# Substitutions in an antibody against ribosomal protein bS6

A tyrosine sits among acidic and basic side chains on a helix of small ribosomal subunit protein bS6. That helix and nearby loops formed the target site for an antibody Fv. Every structure and binding effect described here was inferred by computation, and none was measured.

Target: MTVKSYDIVIVLDPRLTENNLKDLITKSKKVISSMGGEILTEDNWGLKKLAHPIKNNRDGFYYFIKSRLDVEKIDEIKYNIRVMEGILRISIIKSNVEVVK

Starting antibody: VH: DVQLQESGPSLVKPSQTLSLTCSVTGDSITSGNWSWIRKFPGNRLEYMGYVNPSGSTVYNPSLKSRISITRDTSKNQYYLDLNSVTTEDTATYYCANLQRNYWGQGTLVTVSA VL: DIVLTQSPATLSVTPGNSVSLSCRASQSVERMLHWYQQKSHESPRLLIKYARTLESGIPSRFSGSGSGTDFTLSINSVETEDFGMYFCQQRESDPPTFGGGTKLEIK

Here is the predicted structure of the unmutated complex.
Amino acid sequence: MTVKSYDIVIVLDPRLTENNLKDLITKSKKVISSMGGEILTEDNWGLKKLAHPIKNNRDGFYYFIKSRLDVEKIDEIKYNIRVMEGILRISIIKSNVEVVK
Amino acid sequence: DVQLQESGPSLVKPSQTLSLTCSVTGDSITSGNWSWIRKFPGNRLEYMGYVNPSGSTVYNPSLKSRISITRDTSKNQYYLDLNSVTTEDTATYYCANLQRNYWGQGTLVTVSA
Amino acid sequence: DIVLTQSPATLSVTPGNSVSLSCRASQSVERMLHWYQQKSHESPRLLIKYARTLESGIPSRFSGSGSGTDFTLSINSVETEDFGMYFCQQRESDPPTFGGGTKLEIK
């Protein structure tokens, strides 16, 4: 089992209510922890313009998580978060890499 | 101990609506995405669509509004309706949850005059 | 739609020998590529998830490799229970799509 530190950027649908956004972030963190991830830091980056529209949204709500992850679970974590309704994008990159696209 | 079971008619006439039920036990259909997948004669598999936790659906564009996936959360069942079938819709139909690796046994539906 | 091309269509093998099955994607699917076995009258059985991760309960003689567009399923020392159909599936782009399959049969 190989565990390394990763930067996770989740882009959420800005049309969702504040409570729905909070719920999605909570569910995303639960996916991470249920697969052995250890959340180190997190930061609300807020609304940002998208370089290209996603599902007719020109903006996205950006949420940052730094977490230790089992390298063999990364693809499953990414998939299980990406398929949730309201998630526009998820990026998982080793912590020495840019977090926003 | 999660089980998915397809049910419905095994023979449907052309131009009719093919209607199937997936009964789920051991997990809630309000959690995750619940799919229909079919296998044609000749071993070609086709992903048809899914219903998500909010009850919204996503369909394979190739099925062009002929498809409807609905659910009844009180019975923990979800459904497939495929309108205006032809003999090319003859296939084994599976209900599935790809996130959790759940598959039903499959049910063969033959479309024949 | 992402097209997955599997080769060969049929592979004849004597039990005890090792084989490799190929899956090629029309565009990159990263590691969102899965391998299923399907025997007659059974549901698909997940063998390998995310290109390389062995599903729980699957014998270690199965392994997967690849990323992007070229993927391989390997079976070391084929056993008689391994005969049947093998399909790859991508989940990178909607809709998920399947390869046309490889039939593994006894020589």
């Amino acid at each position: 089992m190989t565990v390394k530190s990763y930067d996770i950027v989740i882009v959420l649908d800005p049309r969702l209510t504040e409570n729905n956004l909070k719920d999605l972030i909570t569910k995303s963190k639960k996916v991470i922890s249920s697969m052995g991830g250890e959340i180190l830091t997190e930061d609300n980056w807020g609304l940002k313009k998208l370089a290209h529209p996603i599902k007719n949204n020109r903006d996205g709500f950006y949420y940052f998580i730094k977490s230790r992850l089992d390298v063999e679970k990364i693809d499953e974590i990414k998939y299980n978060i990406r398929v949730m309704e309201g998630i526009l994008r998820i990026s998982i990159i080793k912590s020495n890499v840019e977090v926003v696209k | 101990d999660v089980q998915l079971q397809e049910s419905g008619p095994s023979l449907v006439k052309p131009s009719q609506t093919l209607s199937l039920t997936c009964s789920v036990t051991g997990d809630s259909i309000t959690s995750g995405n619940w799919s229909w997948i079919r296998k044609f004669p000749g071993n070609r598999l086709e992903y048809m669509g899914y219903v998500n936790p909010s009850g919204s659906t996503v369909y394979n564009p190739s099925l062009k509004s002929r498809i409807s996936i609905t659910r009844d959360t009180s019975k923990n069942q979800y459904y497939l309706d495929l309108n205006s079938v032809t003999t090319e819709d003859t296939a084994t139909y599976y209900c599935a949850n790809l996130q959790r690796n759940y598959w039903g046994q499959g049910t063969l539906v033959t479309v024949s005059a | 739609d992402i097209v997955l091309t599997q080769s060969p269509a049929t592979l004849s093998v004597t039990p005890g020998n090792s084989v490799s099955l190929s899956c090629r994607a029309s565009q990159s699917v990263e590691r969102m590529l899965h391998w299923y076995q399907q025997k007659s009258h059974e549901s698909p059985r997940l063998l390998i998830k995310y290109a390389r991760t062995l599903e729980s309960g699957i014998p270690s003689r199965f392994s997967g490799s690849g990323s992007g567009t070229d993927f391989t399923l390997s079976i070391n020392s084929v056993e008689t229970e391994d005969f049947g159909m093998y399909f790859c599936q991508q989940r990178e782009s909607d809709p998920p799509t399947f390869g046309g399959g490889t039939k593994l049969e006894i020589k």

Numbering runs sequentially along each chain. Each mutant was made from the incumbent, the best design so far, and compared with it.

## Heavy-chain Asn52Gly / light-chain Tyr50Phe

Heavy-chain Asn52 hydrogen-bonded to target Glu85, while light-chain Tyr50, in CDR-L2, lay against target Asp75, Glu76 and Tyr79. The Asn52Gly/Tyr50Phe form was predicted to grip the target about as tightly, and the incumbent stayed.

Glycine lost the hydrogen bond, and heavy-chain Gln99 traded contact with target Val83 for a hydrogen bond to Asn80. Phenylalanine kept the tyrosine's partners, suggesting that the hydroxyl was dispensable.

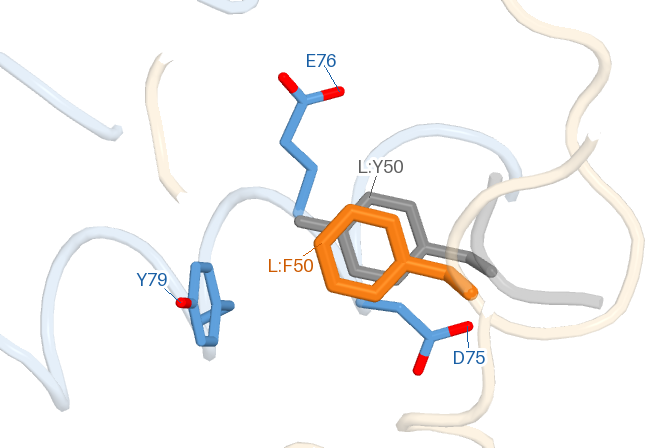
Light-chain Tyr50Phe, with the old side chain gray, the new one orange, and target Asp75, Glu76 and Tyr79 blue. The close-ups each come from a single predicted structure, whose polar contacts are dashed; a bond that most other predictions lack is treated as absent in the text.

## Heavy-chain Ser56Lys / light-chain Thr53Arg

Heavy-chain Ser56, in CDR-H2, only grazed target Glu85, as light-chain Thr53 did target Glu72. With Ser56Lys/Thr53Arg, the antibody was modelled as a tighter binder and became the incumbent.

The lysine formed a salt bridge with Glu85. The arginine hydrogen-bonded to the Glu72 backbone, touched target Lys73 and replaced light-chain Lys49 as the salt-bridge partner of target Glu76. Long, positive side chains probably reached acids that short ones could not, though either substitution might have supplied the gain.

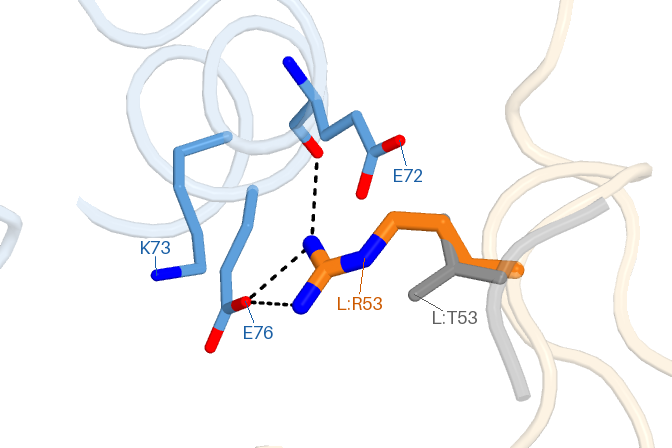
Light-chain Thr53Arg with target Glu72, Lys73 and Glu76.

## Heavy-chain Lys56Ser / light-chain Met32Glu

Heavy-chain Lys56 paired with target Glu85, and light-chain Met32, in CDR-L1, rested against target Asp75 and Lys78. With Lys56Ser/Met32Glu, recognition was expected to deteriorate sharply, and the mutant was dropped.

No reliable bound structure emerged. Losing a salt bridge while placing an acid near Asp75 might have been costly, but no contacts could confirm this.

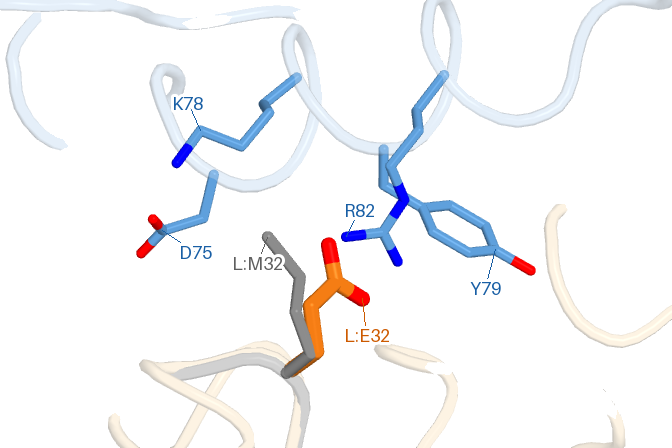
Light-chain Met32Glu, overlaid on the earlier pose, with target Asp75, Lys78, Tyr79 and Arg82.

## Heavy-chain Asn52Tyr / light-chain Met32Glu

Heavy-chain Asn52 still hydrogen-bonded to target Glu85, and light-chain Met32 still touched target Asp75 and Lys78. The Asn52Tyr/Met32Glu form was predicted to grip more tightly, and both substitutions were carried forward.

The new tyrosine lay against Glu85, while the new glutamate met target Tyr79 and formed a salt bridge with Arg82. Heavy-chain Asn33 also gained a hydrogen bond to the backbone of target Val83. Met32Glu had now appeared in both a loss and a gain, so its value probably depended on the accompanying residues.

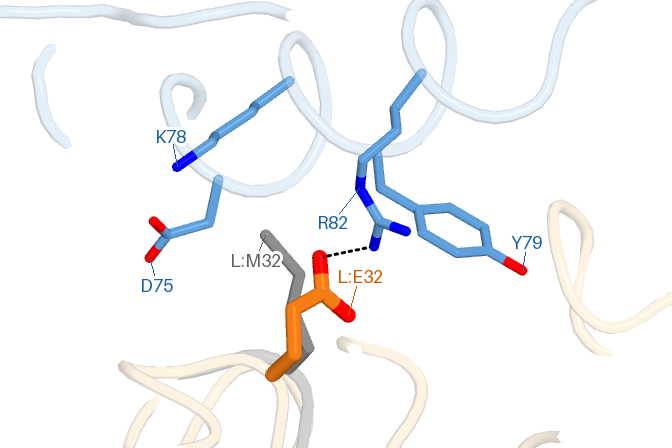
Light-chain Met32Glu with target Asp75, Lys78, Tyr79 and Arg82.

## Light-chain Lys49Ile/Tyr50Lys

In the light chain, framework residue Lys49 no longer had a steady partner, whereas Tyr50 touched target Asp75, Glu76 and Tyr79. Lys49Ile/Tyr50Lys gave a far looser computed binder than the incumbent and was discarded.

The antibody could not be placed with confidence. A lysine might seem suited to the nearby acids, but its flexible chain probably could not replace a broad ring.

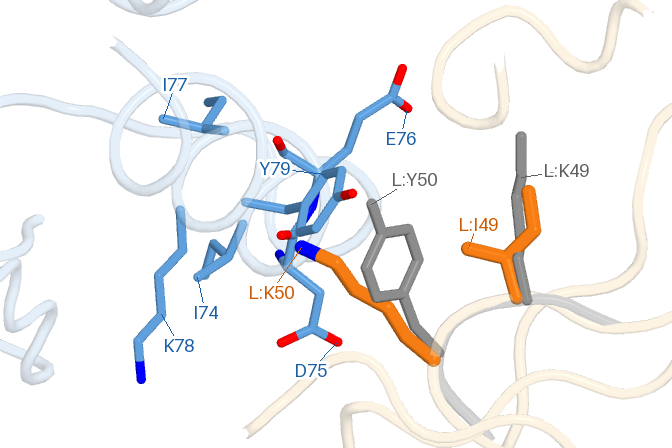
Light-chain Lys49Ile/Tyr50Lys, overlaid on the earlier pose, with target Ile74 through Tyr79.

## Heavy-chain Lys56Ser / light-chain Asp94Glu

Heavy-chain Lys56 held its salt bridge to target Glu85, and light-chain Asp94 had no lasting contact. With Lys56Ser/Asp94Glu, recognition was expected to continue about unaltered, so the incumbent remained.

Serine hydrogen-bonded to Glu85, perhaps compensating for the bridge, and the new glutamate found no steady partner. The earlier collapse with Lys56Ser therefore seemed to depend on context, possibly the absence of heavy-chain Tyr52.

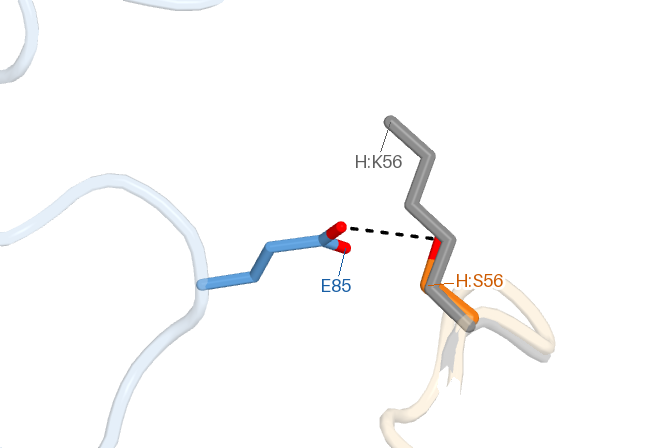
Heavy-chain Lys56Ser with target Glu85.

## Heavy-chain Lys56Gly / light-chain Tyr50Leu

Heavy-chain Lys56 engaged target Glu85, and light-chain Tyr50 spanned target Asp75, Glu76 and Tyr79. The Lys56Gly/Tyr50Leu form was predicted to grip far less tightly and was set aside.

Glycine scarcely reached Glu85. Leucine kept the helix acids but lost Tyr79, although light-chain Arg91 gained a hydrogen bond to that residue. Reduced contact at either position could have explained the decline.

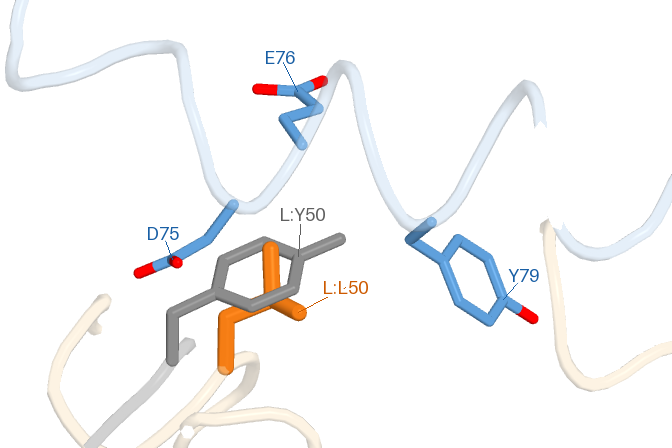
Light-chain Tyr50Leu with target Asp75, Glu76 and Tyr79.

## Heavy-chain Leu98His / light-chain Arg53Lys

Heavy-chain Leu98, in CDR-H3, brushed target Tyr79, and light-chain Arg53 by now formed a salt bridge with target Glu72. Leu98His/Arg53Lys was modelled as about as tight a binder as the incumbent, which stayed.

Histidine likewise only brushed Tyr79. Lysine remained against Glu72 and hydrogen-bonded to its backbone, apparently a fair exchange for the bridge.

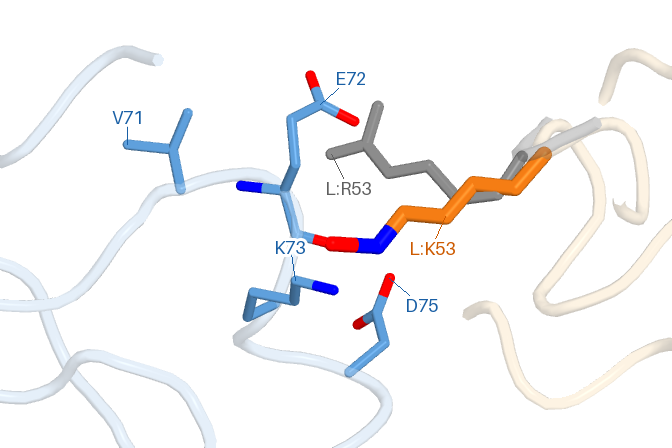
Light-chain Arg53Lys with target Val71, Glu72, Lys73 and Asp75.

## Heavy-chain Tyr52Val / light-chain Lys49Thr

Heavy-chain Tyr52 leaned on target Glu85, while light-chain Lys49 made no steady contact. With Tyr52Val/Lys49Thr, predicted recognition deteriorated greatly, and neither substitution was kept.

Valine hardly reached Glu85, and threonine stayed unengaged. Losing the ring was the visible explanation, but removing a positive charge near an acidic surface might also have mattered. Glycine had been tolerated at heavy-chain position 52 in the starting design, so any need for bulk probably arose later.

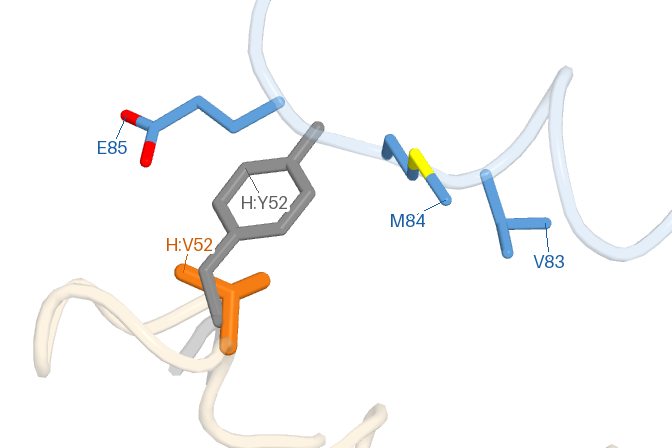
Heavy-chain Tyr52Val with target Val83, Met84 and Glu85.

## Heavy-chain Lys56Arg / light-chain Tyr50Arg

Heavy-chain Lys56 bridged to target Glu85, and light-chain Tyr50 covered target Asp75, Glu76 and Tyr79. The Lys56Arg/Tyr50Arg form was computed to grip far less tightly and was dropped.

There was no trustworthy pose to inspect. Because the heavy-chain substitution preserved charge, suspicion fell mainly on the lost aromatic ring.

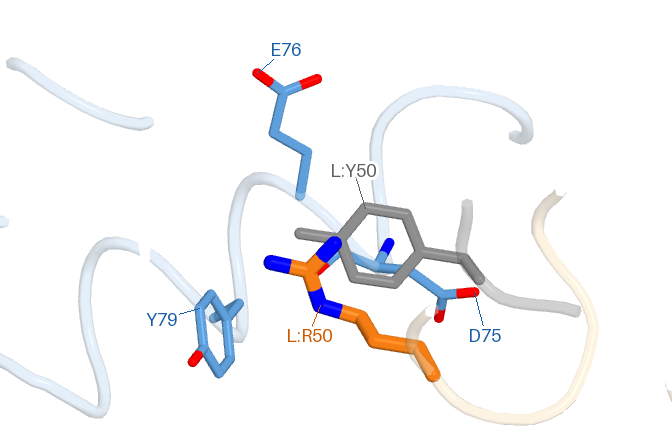
Light-chain Tyr50Arg with target Asp75, Glu76 and Tyr79.

## Light-chain Tyr50Gln/Arg91Lys

Light-chain Tyr50 and Arg91 both touched target Tyr79, and Arg91 also hydrogen-bonded to the backbone of target Arg82. Tyr50Gln/Arg91Lys gave a much looser predicted binder, leaving the incumbent in place.

Lysine preserved the arginine's contacts, but glutamine retained only target Asp75, and light-chain Glu32 lost its bridge to Arg82. Removing the ring may thus have unsettled neighbouring interactions too.

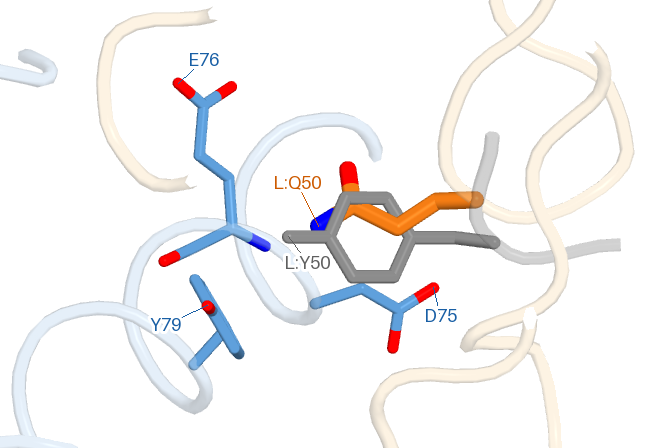
Light-chain Tyr50Gln with target Asp75, Glu76 and Tyr79.

## Heavy-chain Leu98Phe / light-chain Tyr50Arg

Heavy-chain Leu98 skimmed target Tyr79, which light-chain Tyr50 contacted along with Asp75 and Glu76. With Leu98Phe/Tyr50Arg, recognition was expected to worsen severely, and the mutant was discarded.

The bound arrangement was too uncertain to interpret. An aromatic ring added in the heavy chain apparently did not make up for the one removed from the light chain.

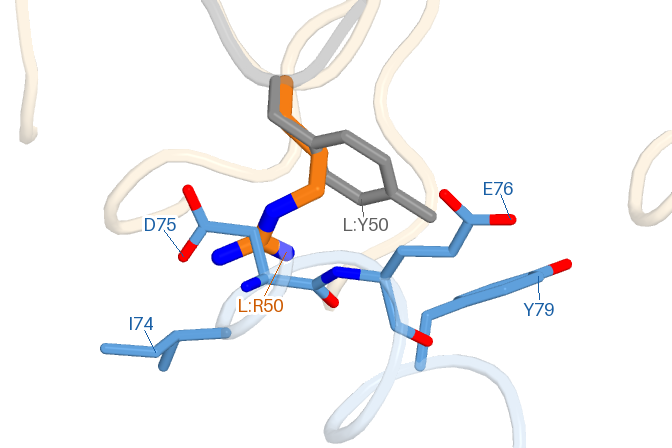
Light-chain Tyr50Arg, overlaid on the earlier pose, with target Ile74, Asp75, Glu76 and Tyr79.

## Light-chain Arg53Lys/Pro95Ile

Light-chain Arg53 paired with target Glu72, while Pro95, in CDR-L3, had no steady target contact. The Arg53Lys/Pro95Ile form was predicted to grip more tightly and became the incumbent.

Lysine hydrogen-bonded to the Glu72 backbone, and isoleucine found no lasting partner, so these contacts did not explain the gain. Since Arg53Lys had earlier belonged to a neutral pair, replacing proline may have helped by letting the loop adjust.

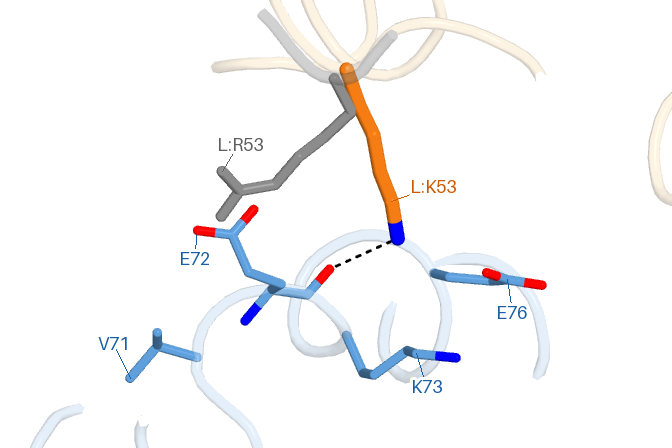
Light-chain Arg53Lys with target Val71, Glu72, Lys73 and Glu76.

## Light-chain Tyr50Val/Arg52His

Light-chain Tyr50 still lay across target Asp75, Glu76 and Tyr79, and light-chain Arg52 grazed target Glu72. Tyr50Val/Arg52His was modelled as a far looser binder and was not kept.

Valine touched only Asp75, which histidine scarcely reached. Light-chain Arg31 lost its close fit against Asp75, although light-chain Asp94 came to rest against target Lys55. Valine was probably too small to span the helix surface.

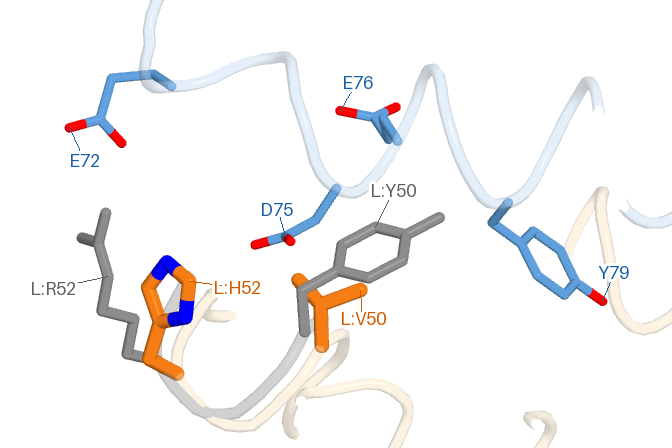
Light-chain Tyr50Val/Arg52His with target Glu72, Asp75, Glu76 and Tyr79.

## Light-chain Glu32Trp/Asp94Glu

Light-chain Glu32 touched target Tyr79 and bridged to Arg82, while light-chain Asp94 now paired with target Lys55. With Glu32Trp/Asp94Glu, recognition was expected to deteriorate, and the incumbent stood.

The new glutamate kept the Lys55 bridge. Tryptophan contacted target Asp75, Lys78 and Tyr79 but gave up Arg82. Light-chain Glu30 lost its bridge to Lys78 and light-chain Arg31 its fit against Asp75, though light-chain Lys49 regained target Glu76. Added bulk probably did not repay the disrupted charge pairing.

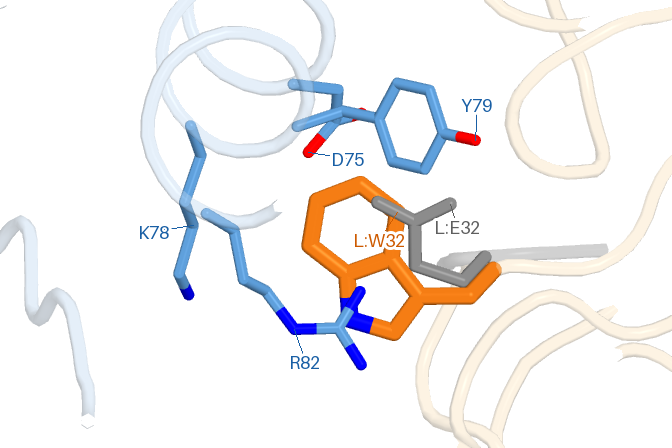
Light-chain Glu32Trp with target Asp75, Lys78, Tyr79 and Arg82.

## The resulting design

The best design was the incumbent established by Arg53Lys/Pro95Ile. Relative to the start, it carried heavy-chain Asn52Tyr/Ser56Lys and light-chain Met32Glu/Thr53Lys/Pro95Ile. It was predicted to bind far better, with a confidently modelled interface.

Final antibody: VH: DVQLQESGPSLVKPSQTLSLTCSVTGDSITSGNWSWIRKFPGNRLEYMGYVYPSGKTVYNPSLKSRISITRDTSKNQYYLDLNSVTTEDTATYYCANLQRNYWGQGTLVTVSA VL: DIVLTQSPATLSVTPGNSVSLSCRASQSVERELHWYQQKSHESPRLLIKYARKLESGIPSRFSGSGSGTDFTLSINSVETEDFGMYFCQQRESDIPTFGGGTKLEIK

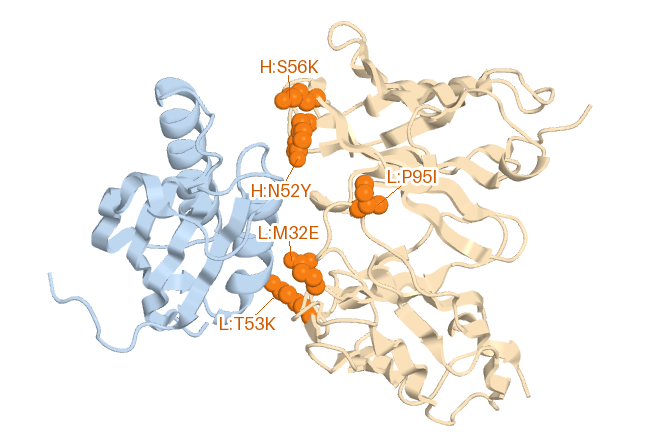
The final complex, with the target pale blue, the antibody pale orange and side chains that differ from the start as orange spheres.

## What the target wanted from a binder

Substitutions came in pairs, so preferences at single positions remained inferences. Most clearly, the predictions favored an aromatic ring at light-chain position 50, against target Asp75, Glu76 and Tyr79. Phenylalanine was tolerated, but every mutant with lysine, arginine, glutamine, leucine or valine there fared far worse.

Around that ring, they favored complementary chemistry: light-chain Glu32 facing target Arg82, and a long basic residue at light-chain position 53 near target Glu72. Target Glu85 suited heavy-chain Tyr52 alongside Ser54 and Lys56, with serine tolerated at 56 once that tyrosine was present. Unchanged light-chain Glu30, Arg31 and Asp94 paired with target Lys78, Asp75 and Lys55 respectively, while light-chain Arg91 and heavy-chain Gln99 lay against target Tyr79.

The predictions argued against trading the light-chain ring for a charge, shrinking heavy-chain Tyr52 to valine, or exchanging the light-chain Glu32 salt bridge for bulk.